# Reading a nanobody interface on 6-carboxy-5,6,7,8-tetrahydropterin synthase

Our starting design is a 116-residue nanobody that lies across helices and neighbouring loop residues of a bacterial enzyme, 6-carboxy-5,6,7,8-tetrahydropterin synthase. All structures and binding outcomes here come from computation, not from laboratory measurement.

Target sequence: MPYELKIETAFAAAHNLLNYCGQCENLHGHNWKIEIYVQGSELDKSGMLIDFKILKDHTNTILDVLDHTYLNELPIFTDKSPSSELIAEYIFIELEKMLSELPVQVKKIVAWESEKAAASFFR

Starting nanobody: QVQLVESGGGLVQPGGRLRLSCAASGFTFIRSLMQWYRQSPGTERELVAAIIVYDGVTDYGDSVKGRFTISRDNAKTTVYLEMNSLKPEDTATYYCSAKQRGKTYWGRGTQVTVSS

Computed backbone of the complex, before any changes:
């Protein structure tokens, strides 16, 4: 697919990792930087794959639920460890649903838990 | 300003049903986590049900699974709690809450009483 768009955003939240060896009970927080890649081959009459405002609006709908929360208490993560991997996967799946009627695909979501560590989800 | 207005409470016999409504205004409804809590006198508030408004993903307290259903109507910015097979232990004040970007808002509550 010849076109790719990228946006970056962030949210802050707290979590515990379940079943993490010996230290899984420690609550801690991160500022996750989120990179969103979408791709496609069909442009609209204005020459856009998707309007960045639309892409940002859908992204913010997802992130406003996550932001400033304790992730473990969200329905999304019932009985799950809200790891950076699962955060990236969740955002990917939900954004994919929101974009399903447009000629654009979610290519990859990257969730940076720090400047040097990220997890990605892609198909 | 955020407003959450619960309605639909009342007195009902065991085994009966009720439907609670929570009309919401003053925030971006689609971007919220909506929840029902309940509280009996002398106890702490207990989570009953939750829904992520934009995608409809739900969760329930163990004591109400299979009997209660949370839902929403985006056009009316309203959340519902359908309560079936009601038991005396479901007697409580039911509160609607909204969470968005770390802020929690509460309604004033509606009374549900299940007794013979």
């Amino acid at each position: 697919m010849p076109y790719e768009l990228k946006i970056e955003t962030a949210f802050a939240a707290a979590h515990n990792l379940l079943n993490y060896c010996g230290q899984c009970e420690n609550l801690h927080g991160h500022n996750w930087k989120i990179e969103i890649y979408v791709q496609g081959s069909e442009l609209d009459k204005s020459g856009m794959l998707i309007d960045f405002k639309i892409l940002k609006d859908h992204t913010n709908t997802i992130l406003d639920v996550l932001d400033h929360t304790y992730l473990n208490e969200l329905p999304i993560f019932t009985d799950k460890s809200p790891s950076s991997e699962l955060i990236a996967e969740y955002i990917f799946i939900e954004l994919e649903k929101m974009l399903s009627e447009l000629p654009v695909q979610v290519k990859k979501i990257v969730a940076w838990e720090s400047e040097k560590a990220a997890a990605s989800f892609f198909r | 300003q955020v407003q959450l207005v619960e309605s639909g409470g009342g007195l009902v016999q065991p085994g009966g049903r009720l439907r609670l409504s929570c009309a919401a205004s003053g925030f971006t409804f689609i971007r919220s986590l909506m929840q029902w809590y309940r509280q009996s006198p002398g106890t702490e508030r207990e989570l009953v049900a939750a829904i992520i408004v934009y995608d409809g993903v739900t969760d329930y307290g163990d004591s109400v699974k299979g009997r209660f259903t949370i839902s929403r109507d985006n056009a009316k910015t309203t959340v519902y709690l359908e309560m079936n097979s009601l038991k005396p232990e479901d007697t409580a004040t039911y509160y609607c809450s909204a969470k968005q970007r770390g802020k929690t808002y509460w309604g004033r509550g509606t009374q549900v009483t299940v007794s013979s």

Numbering runs sequentially along each chain rather than following an antibody scheme. All three of the binder's recognition loops, or CDRs, touch the target. In CDR1, R31 forms salt bridges with target D57 and D64, while L33 rests on target P75. In CDR2, I52, V57 and D59 also meet that proline, and Y54 and D55 reach target Y90 and E94. In CDR3, R101 and G102 make backbone hydrogen bonds with target D64 and D67, respectively.

Each candidate carries one swap in the binder and is compared with the parent, the best design so far.

## CDR2 beside the target's P75 and E94

Problem: If A to G at position 50 were made, would you predict a stronger or weaker binder?

Solution: Neither; it is comparable to the parent. Binder A50 only grazes target P75, and glycine makes no consistent contact. The lost methyl group apparently contributes little, and the parent stays.

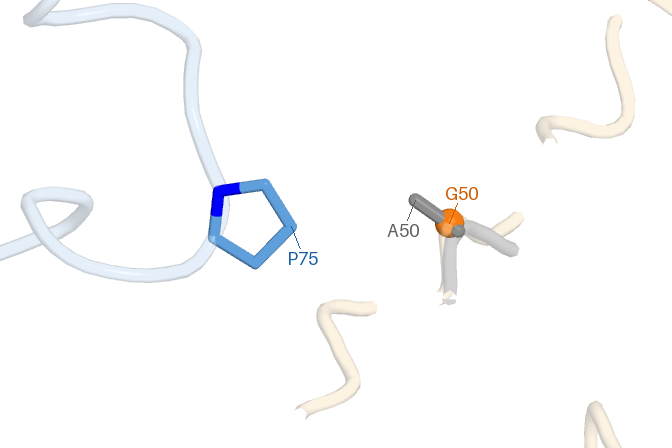
A to G at position 50 near target P75, with the old side chain in gray, the new one in orange and target residues in blue. Throughout, dashed lines are the polar contacts of just the one model drawn; only those that persist from model to model count as bonds in the text.

Problem: Would a candidate with D to E at position 55 be expected to beat the parent at binding?

Solution: Probably not; it falls short. Both acids hydrogen-bond to target Y90 and lie against target E94, a like charge. The longer glutamate adds packing on Y90, but may be harder to accommodate while leaving the repulsion unresolved.

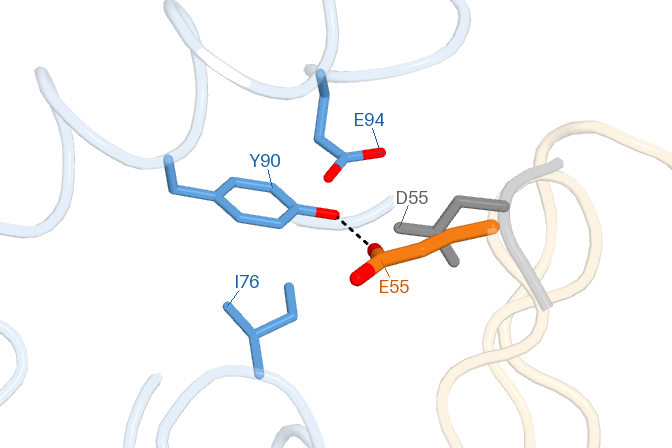
D to E at position 55, with target I76, Y90 and E94.

Problem: Does A to E at position 50 tend to improve or spoil predicted binding?

Solution: It spoils it badly. Where alanine brushes target P75, glutamate leaves the binder without a reliable modelled placement. Since glycine is tolerated, a plausible reading is that this spot suits small residues and cannot house a larger, charged one.

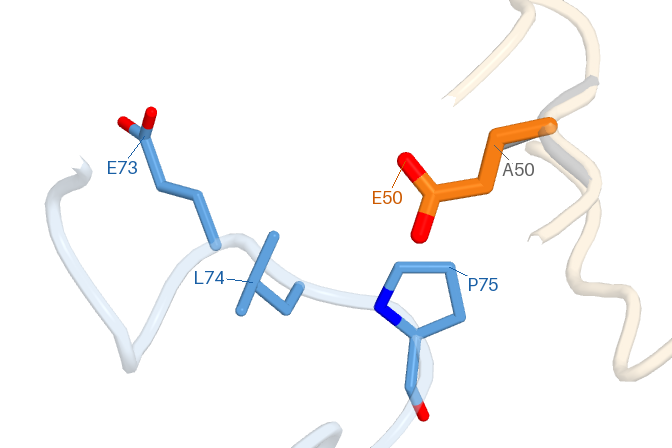
A to E at position 50, overlaid on the parent's pose, with target E73, L74 and P75.

## The arginines and the hydrophobic contacts

Problem: True or false: with R to D at position 101, the binder is predicted to bind less well than the parent.

Solution: True, and by a wide margin. Binder R101 lies against target D64 and shares a backbone hydrogen bond with it, whereas the candidate has no dependable pose. Aspartate would bring negative charge toward target D64 and D67, so repulsion is a likely contributor.

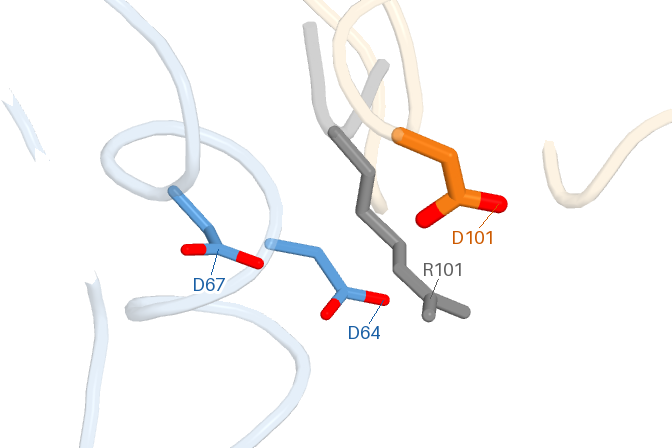
R to D at position 101, overlaid on the parent's pose, with target D64 and D67.

Problem: Going by the predictions, should R to L at position 31 be avoided?

Solution: Yes, predicted binding drops sharply. Besides its salt bridges, binder R31 leans on target N60, T61 and D64. With leucine, no convincing complex emerges, perhaps because a hydrocarbon side chain offers this polar surface neither charge nor hydrogen bonds.

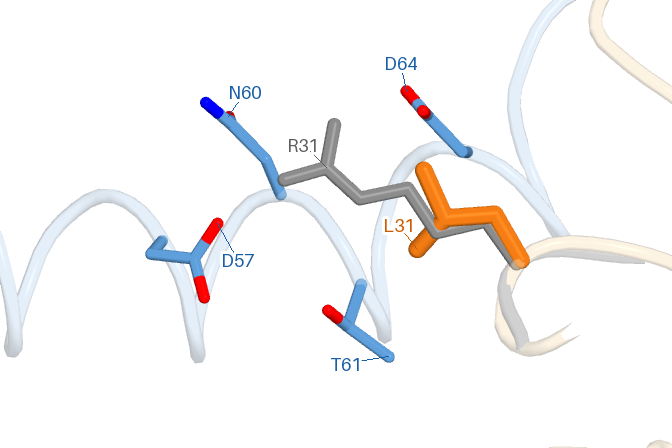
R to L at position 31, overlaid on the parent's pose, with target D57, N60, T61 and D64.

Problem: Is modelled complex formation favoured or disfavoured by I to V at position 52?

Solution: Neither; it is about the same. Valine is one carbon smaller but touches the same target residues, V65, P75 and I76. Either branched side chain seems to cover this hydrophobic patch adequately, and the parent keeps I52.

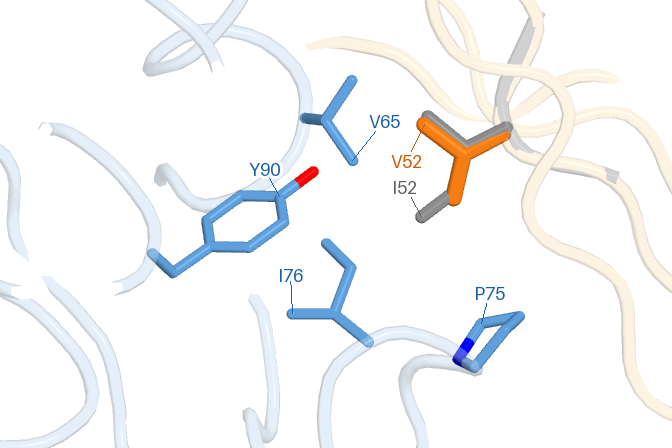
I to V at position 52, with target V65, P75, I76 and Y90.

Problem: With R to F at position 101, would you expect a stronger or weaker binder?

Solution: Much weaker, in the prediction. Arginine sits against target D64, but phenylalanine yields no trustworthy arrangement. Because this neutral ring fares poorly too, repulsion cannot be the whole story at this position. Arginine's positive charge or flexible reach probably matters beside the target's acids.

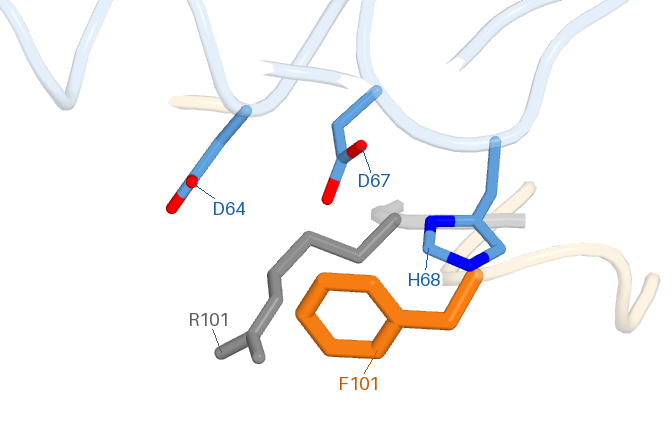
R to F at position 101, overlaid on the parent's pose, with target D64, D67 and H68.

Problem: Assuming V to I at position 57 were built, would it be expected to outbind the parent?

Solution: Most likely, yes. Both residues rest on target P75, and isoleucine's extra carbon may fit the proline ring more snugly. Binder I30 also picks up contact with target T61, so a small shift in seating could contribute. This candidate becomes the parent.

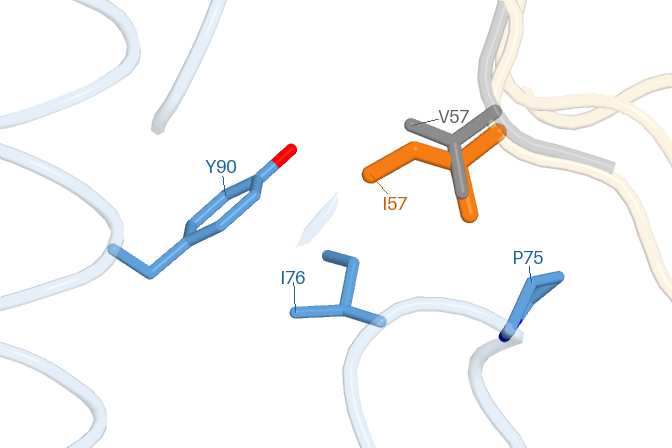
V to I at position 57, with target P75, I76 and Y90.

Problem: Could you say whether Y to F at position 54 improves or spoils predicted binding?

Solution: It improves it. The ring still nestles among target T61, I62, V65, E94 and M98, but the hydrogen bond to target Y90 goes with the hydroxyl. Binder I30 also loses its packing on target T61, and binder R101 its backbone bond to target D64. These losses do not explain a gain; possibly the largely hydrophobic site prefers a ring with no polar group to bury. The new parent carries F54 and I57.

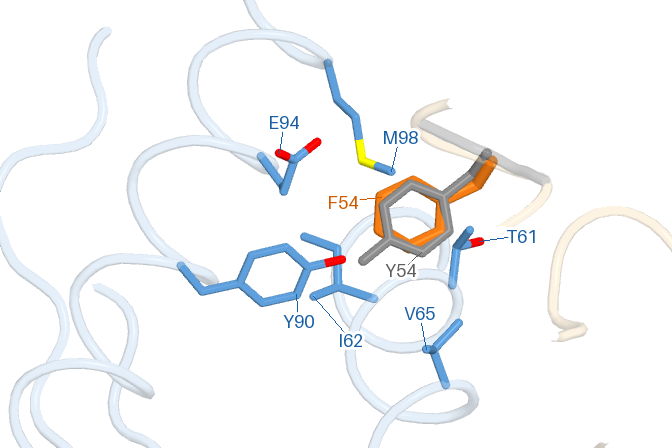
Y to F at position 54, with target T61, I62, V65, Y90, E94 and M98.

## CDR1 and the polar residues of CDR2

Problem: True or false: with I to V at position 30, modelled binding falls below the parent's.

Solution: False; it is about as good. In this setting, isoleucine and valine both merely skim target T61, so trimming a carbon has little to disturb. I30 stays.

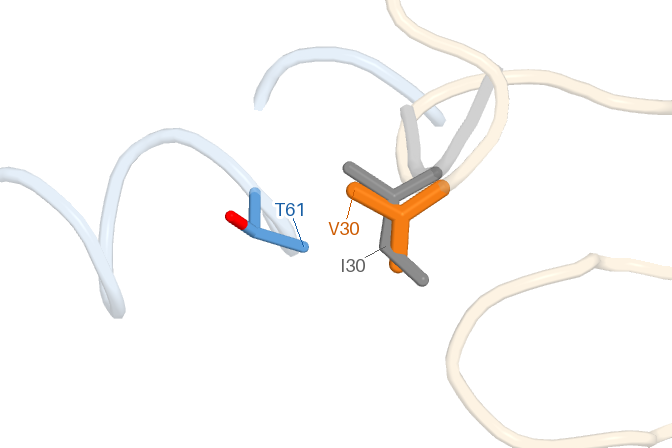
I to V at position 30, with target T61.

Problem: Should R to K at position 31 be avoided, as far as predictions go?

Solution: Yes, expected binding drops. Lysine keeps the salt bridges to target D57 and D64 and still lies against T61 and D64. It loses the packing on target N60 and a hydrogen bond that this parent's arginine makes to target T61. Charge alone, it seems, cannot replace arginine's broad hydrogen-bonding tip.

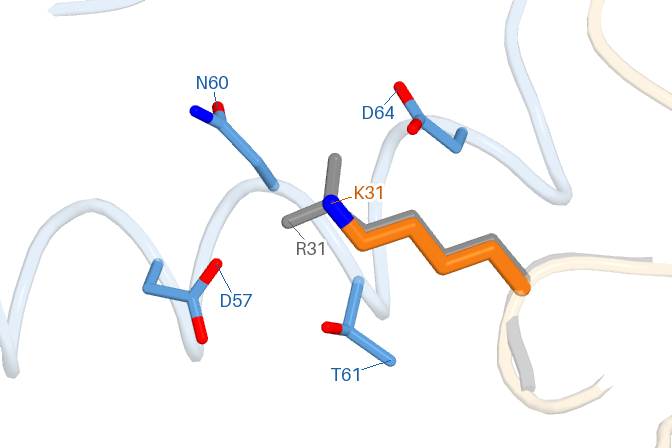
R to K at position 31, with target D57, N60, T61 and D64.

Problem: Does Y in place of R at position 31 favour or disfavour the predicted complex?

Solution: It strongly disfavours it. Arginine engages target D57, N60, T61 and D64, whereas the tyrosine candidate settles into no credible pose. A rigid, bulky ring may be unable to present its hydroxyl to those polar partners.

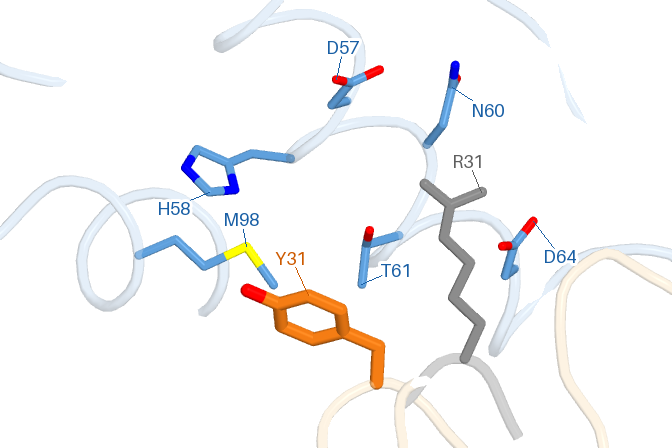
R to Y at position 31, overlaid on the parent's pose, with target D57, H58, N60, T61, D64 and M98.

Problem: If D to N at position 59 were made, would the computed binding be stronger or weaker?

Solution: Neither; it is comparable. Asparagine keeps the contact with target P75 and the hydrogen bond to target T78, though it packs less against T78. The negative charge therefore looks dispensable, and the parent retains D59.

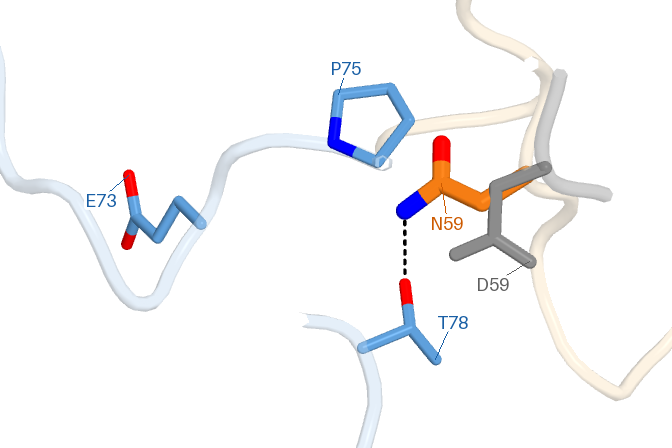
D to N at position 59, with target E73, P75 and T78.

Problem: Would D to N at position 55 be predicted to beat the parent at binding the target?

Solution: Most likely, yes. Asparagine preserves the hydrogen bond to target Y90 and the packing on target E94, and now hydrogen-bonds to E94 as well. Unlike a charged aspartate, an amide can donate to that acid, so the swap probably turns repulsion into attraction. Binder R101 also regains its backbone bond to target D64. N55 joins F54 and I57 in the parent.

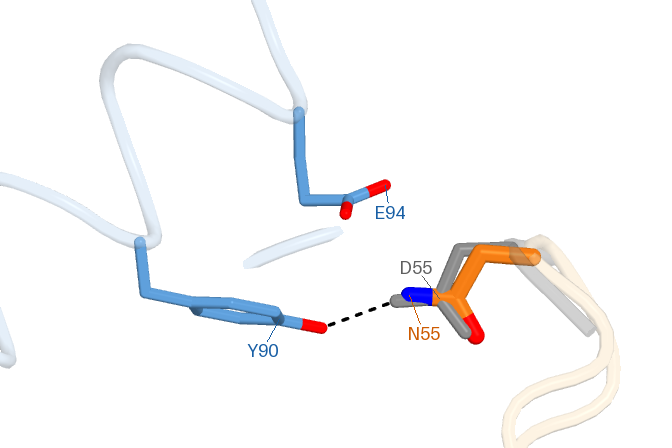
D to N at position 55, with target Y90 and E94.

Problem: Does N to G at position 55 tend to help or harm modelled binding?

Solution: It harms it severely. Glycine has no side chain to reach target Y90 and E94, and the binder's placement becomes uncertain. Avoiding negative charge is apparently not enough: the hydrogen bonds seem to matter, and glycine may also loosen the loop.

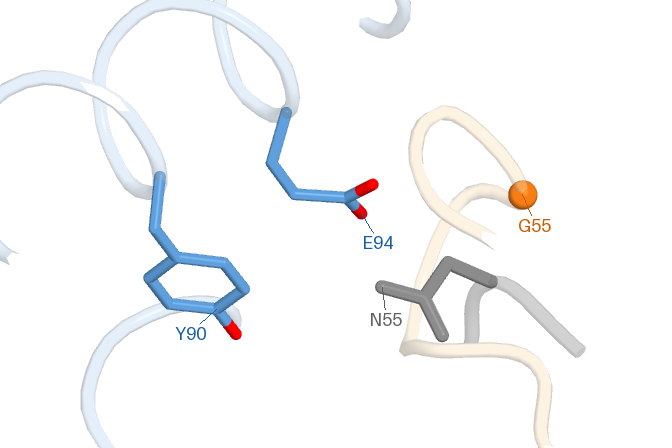
N to G at position 55, overlaid on the parent's pose, with target Y90 and E94.

Problem: True or false: with R to N at position 31, the binder is no longer expected to match the parent.

Solution: False; it does about as well. Asparagine gives up the salt bridges and the contact with target N60, yet lies against target T61 and D64 and hydrogen-bonds to both. Given lysine's result, well-placed hydrogen bonds may count for more here than positive charge. R31 stays.

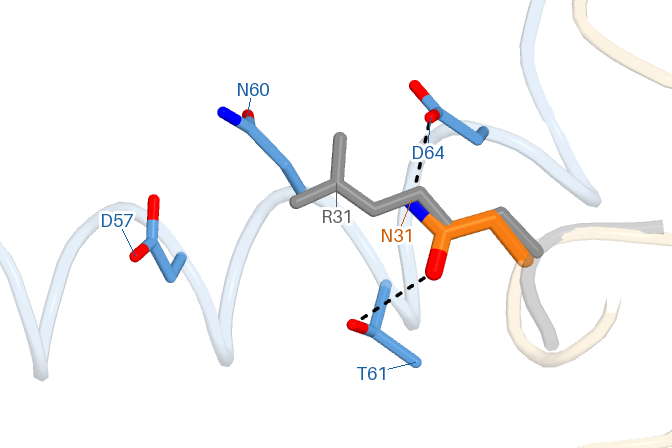
R to N at position 31, with target D57, N60, T61 and D64.

Problem: In the parent that now carries N55, do the predictions say R to Y at position 31 should be avoided?

Solution: Yes, predicted binding drops steeply. This time there is a pose to inspect, and tyrosine only rests on target T61. Arginine's salt bridges and hydrogen bond are gone, as is the backbone bond from binder R101 to target D64. The ring appears to supply bulk without the polar contacts this surface favours.

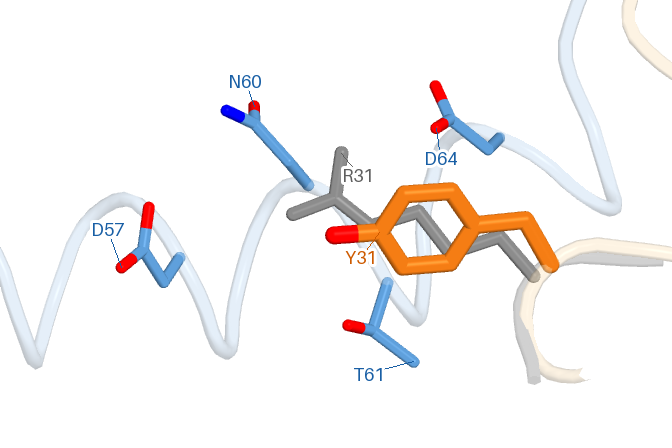
R to Y at position 31, with target D57, N60, T61 and D64.

## The whole interface

The best design combines V to I at position 57, Y to F at position 54 and D to N at position 55, all in CDR2. It is predicted to bind far better than the start, with a confidently modelled interface.

Final nanobody: QVQLVESGGGLVQPGGRLRLSCAASGFTFIRSLMQWYRQSPGTERELVAAIIVFNGITDYGDSVKGRFTISRDNAKTTVYLEMNSLKPEDTATYYCSAKQRGKTYWGRGTQVTVSS

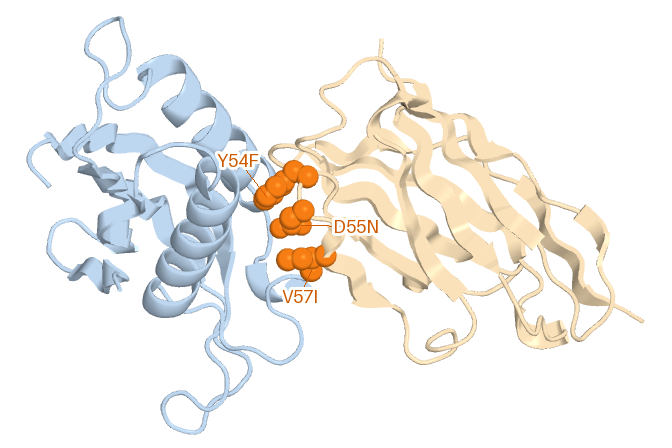
The final complex, with the target in pale blue, the binder in pale orange and the side chains that differ from the start as orange spheres.

The predictions favour a hydrophobic centre. Binder position 54 does better with phenylalanine than tyrosine against target T61, I62, V65, E94 and M98. Around target P75, isoleucine beats valine at binder position 57, either serves at 52, and L33 adds a contact that was never varied. Position 50 appears best kept small and uncharged.

Around that centre, the predictions favour precise polar partners. Binder position 55 prefers asparagine, bonding to target Y90 and E94, over an acid or glycine. Position 31 takes arginine or asparagine against target T61 and D64; lysine falls short, and leucine and tyrosine fall far short. Position 101 favours arginine, which in the final model forms salt bridges with target D64 and D67, and tolerates neither aspartate nor phenylalanine. Positions 30 and 59 accept the conservative swaps tried. Above all, the predictions advise against facing this target's acids with negative charge or with side chains that offer them no well-placed polar group.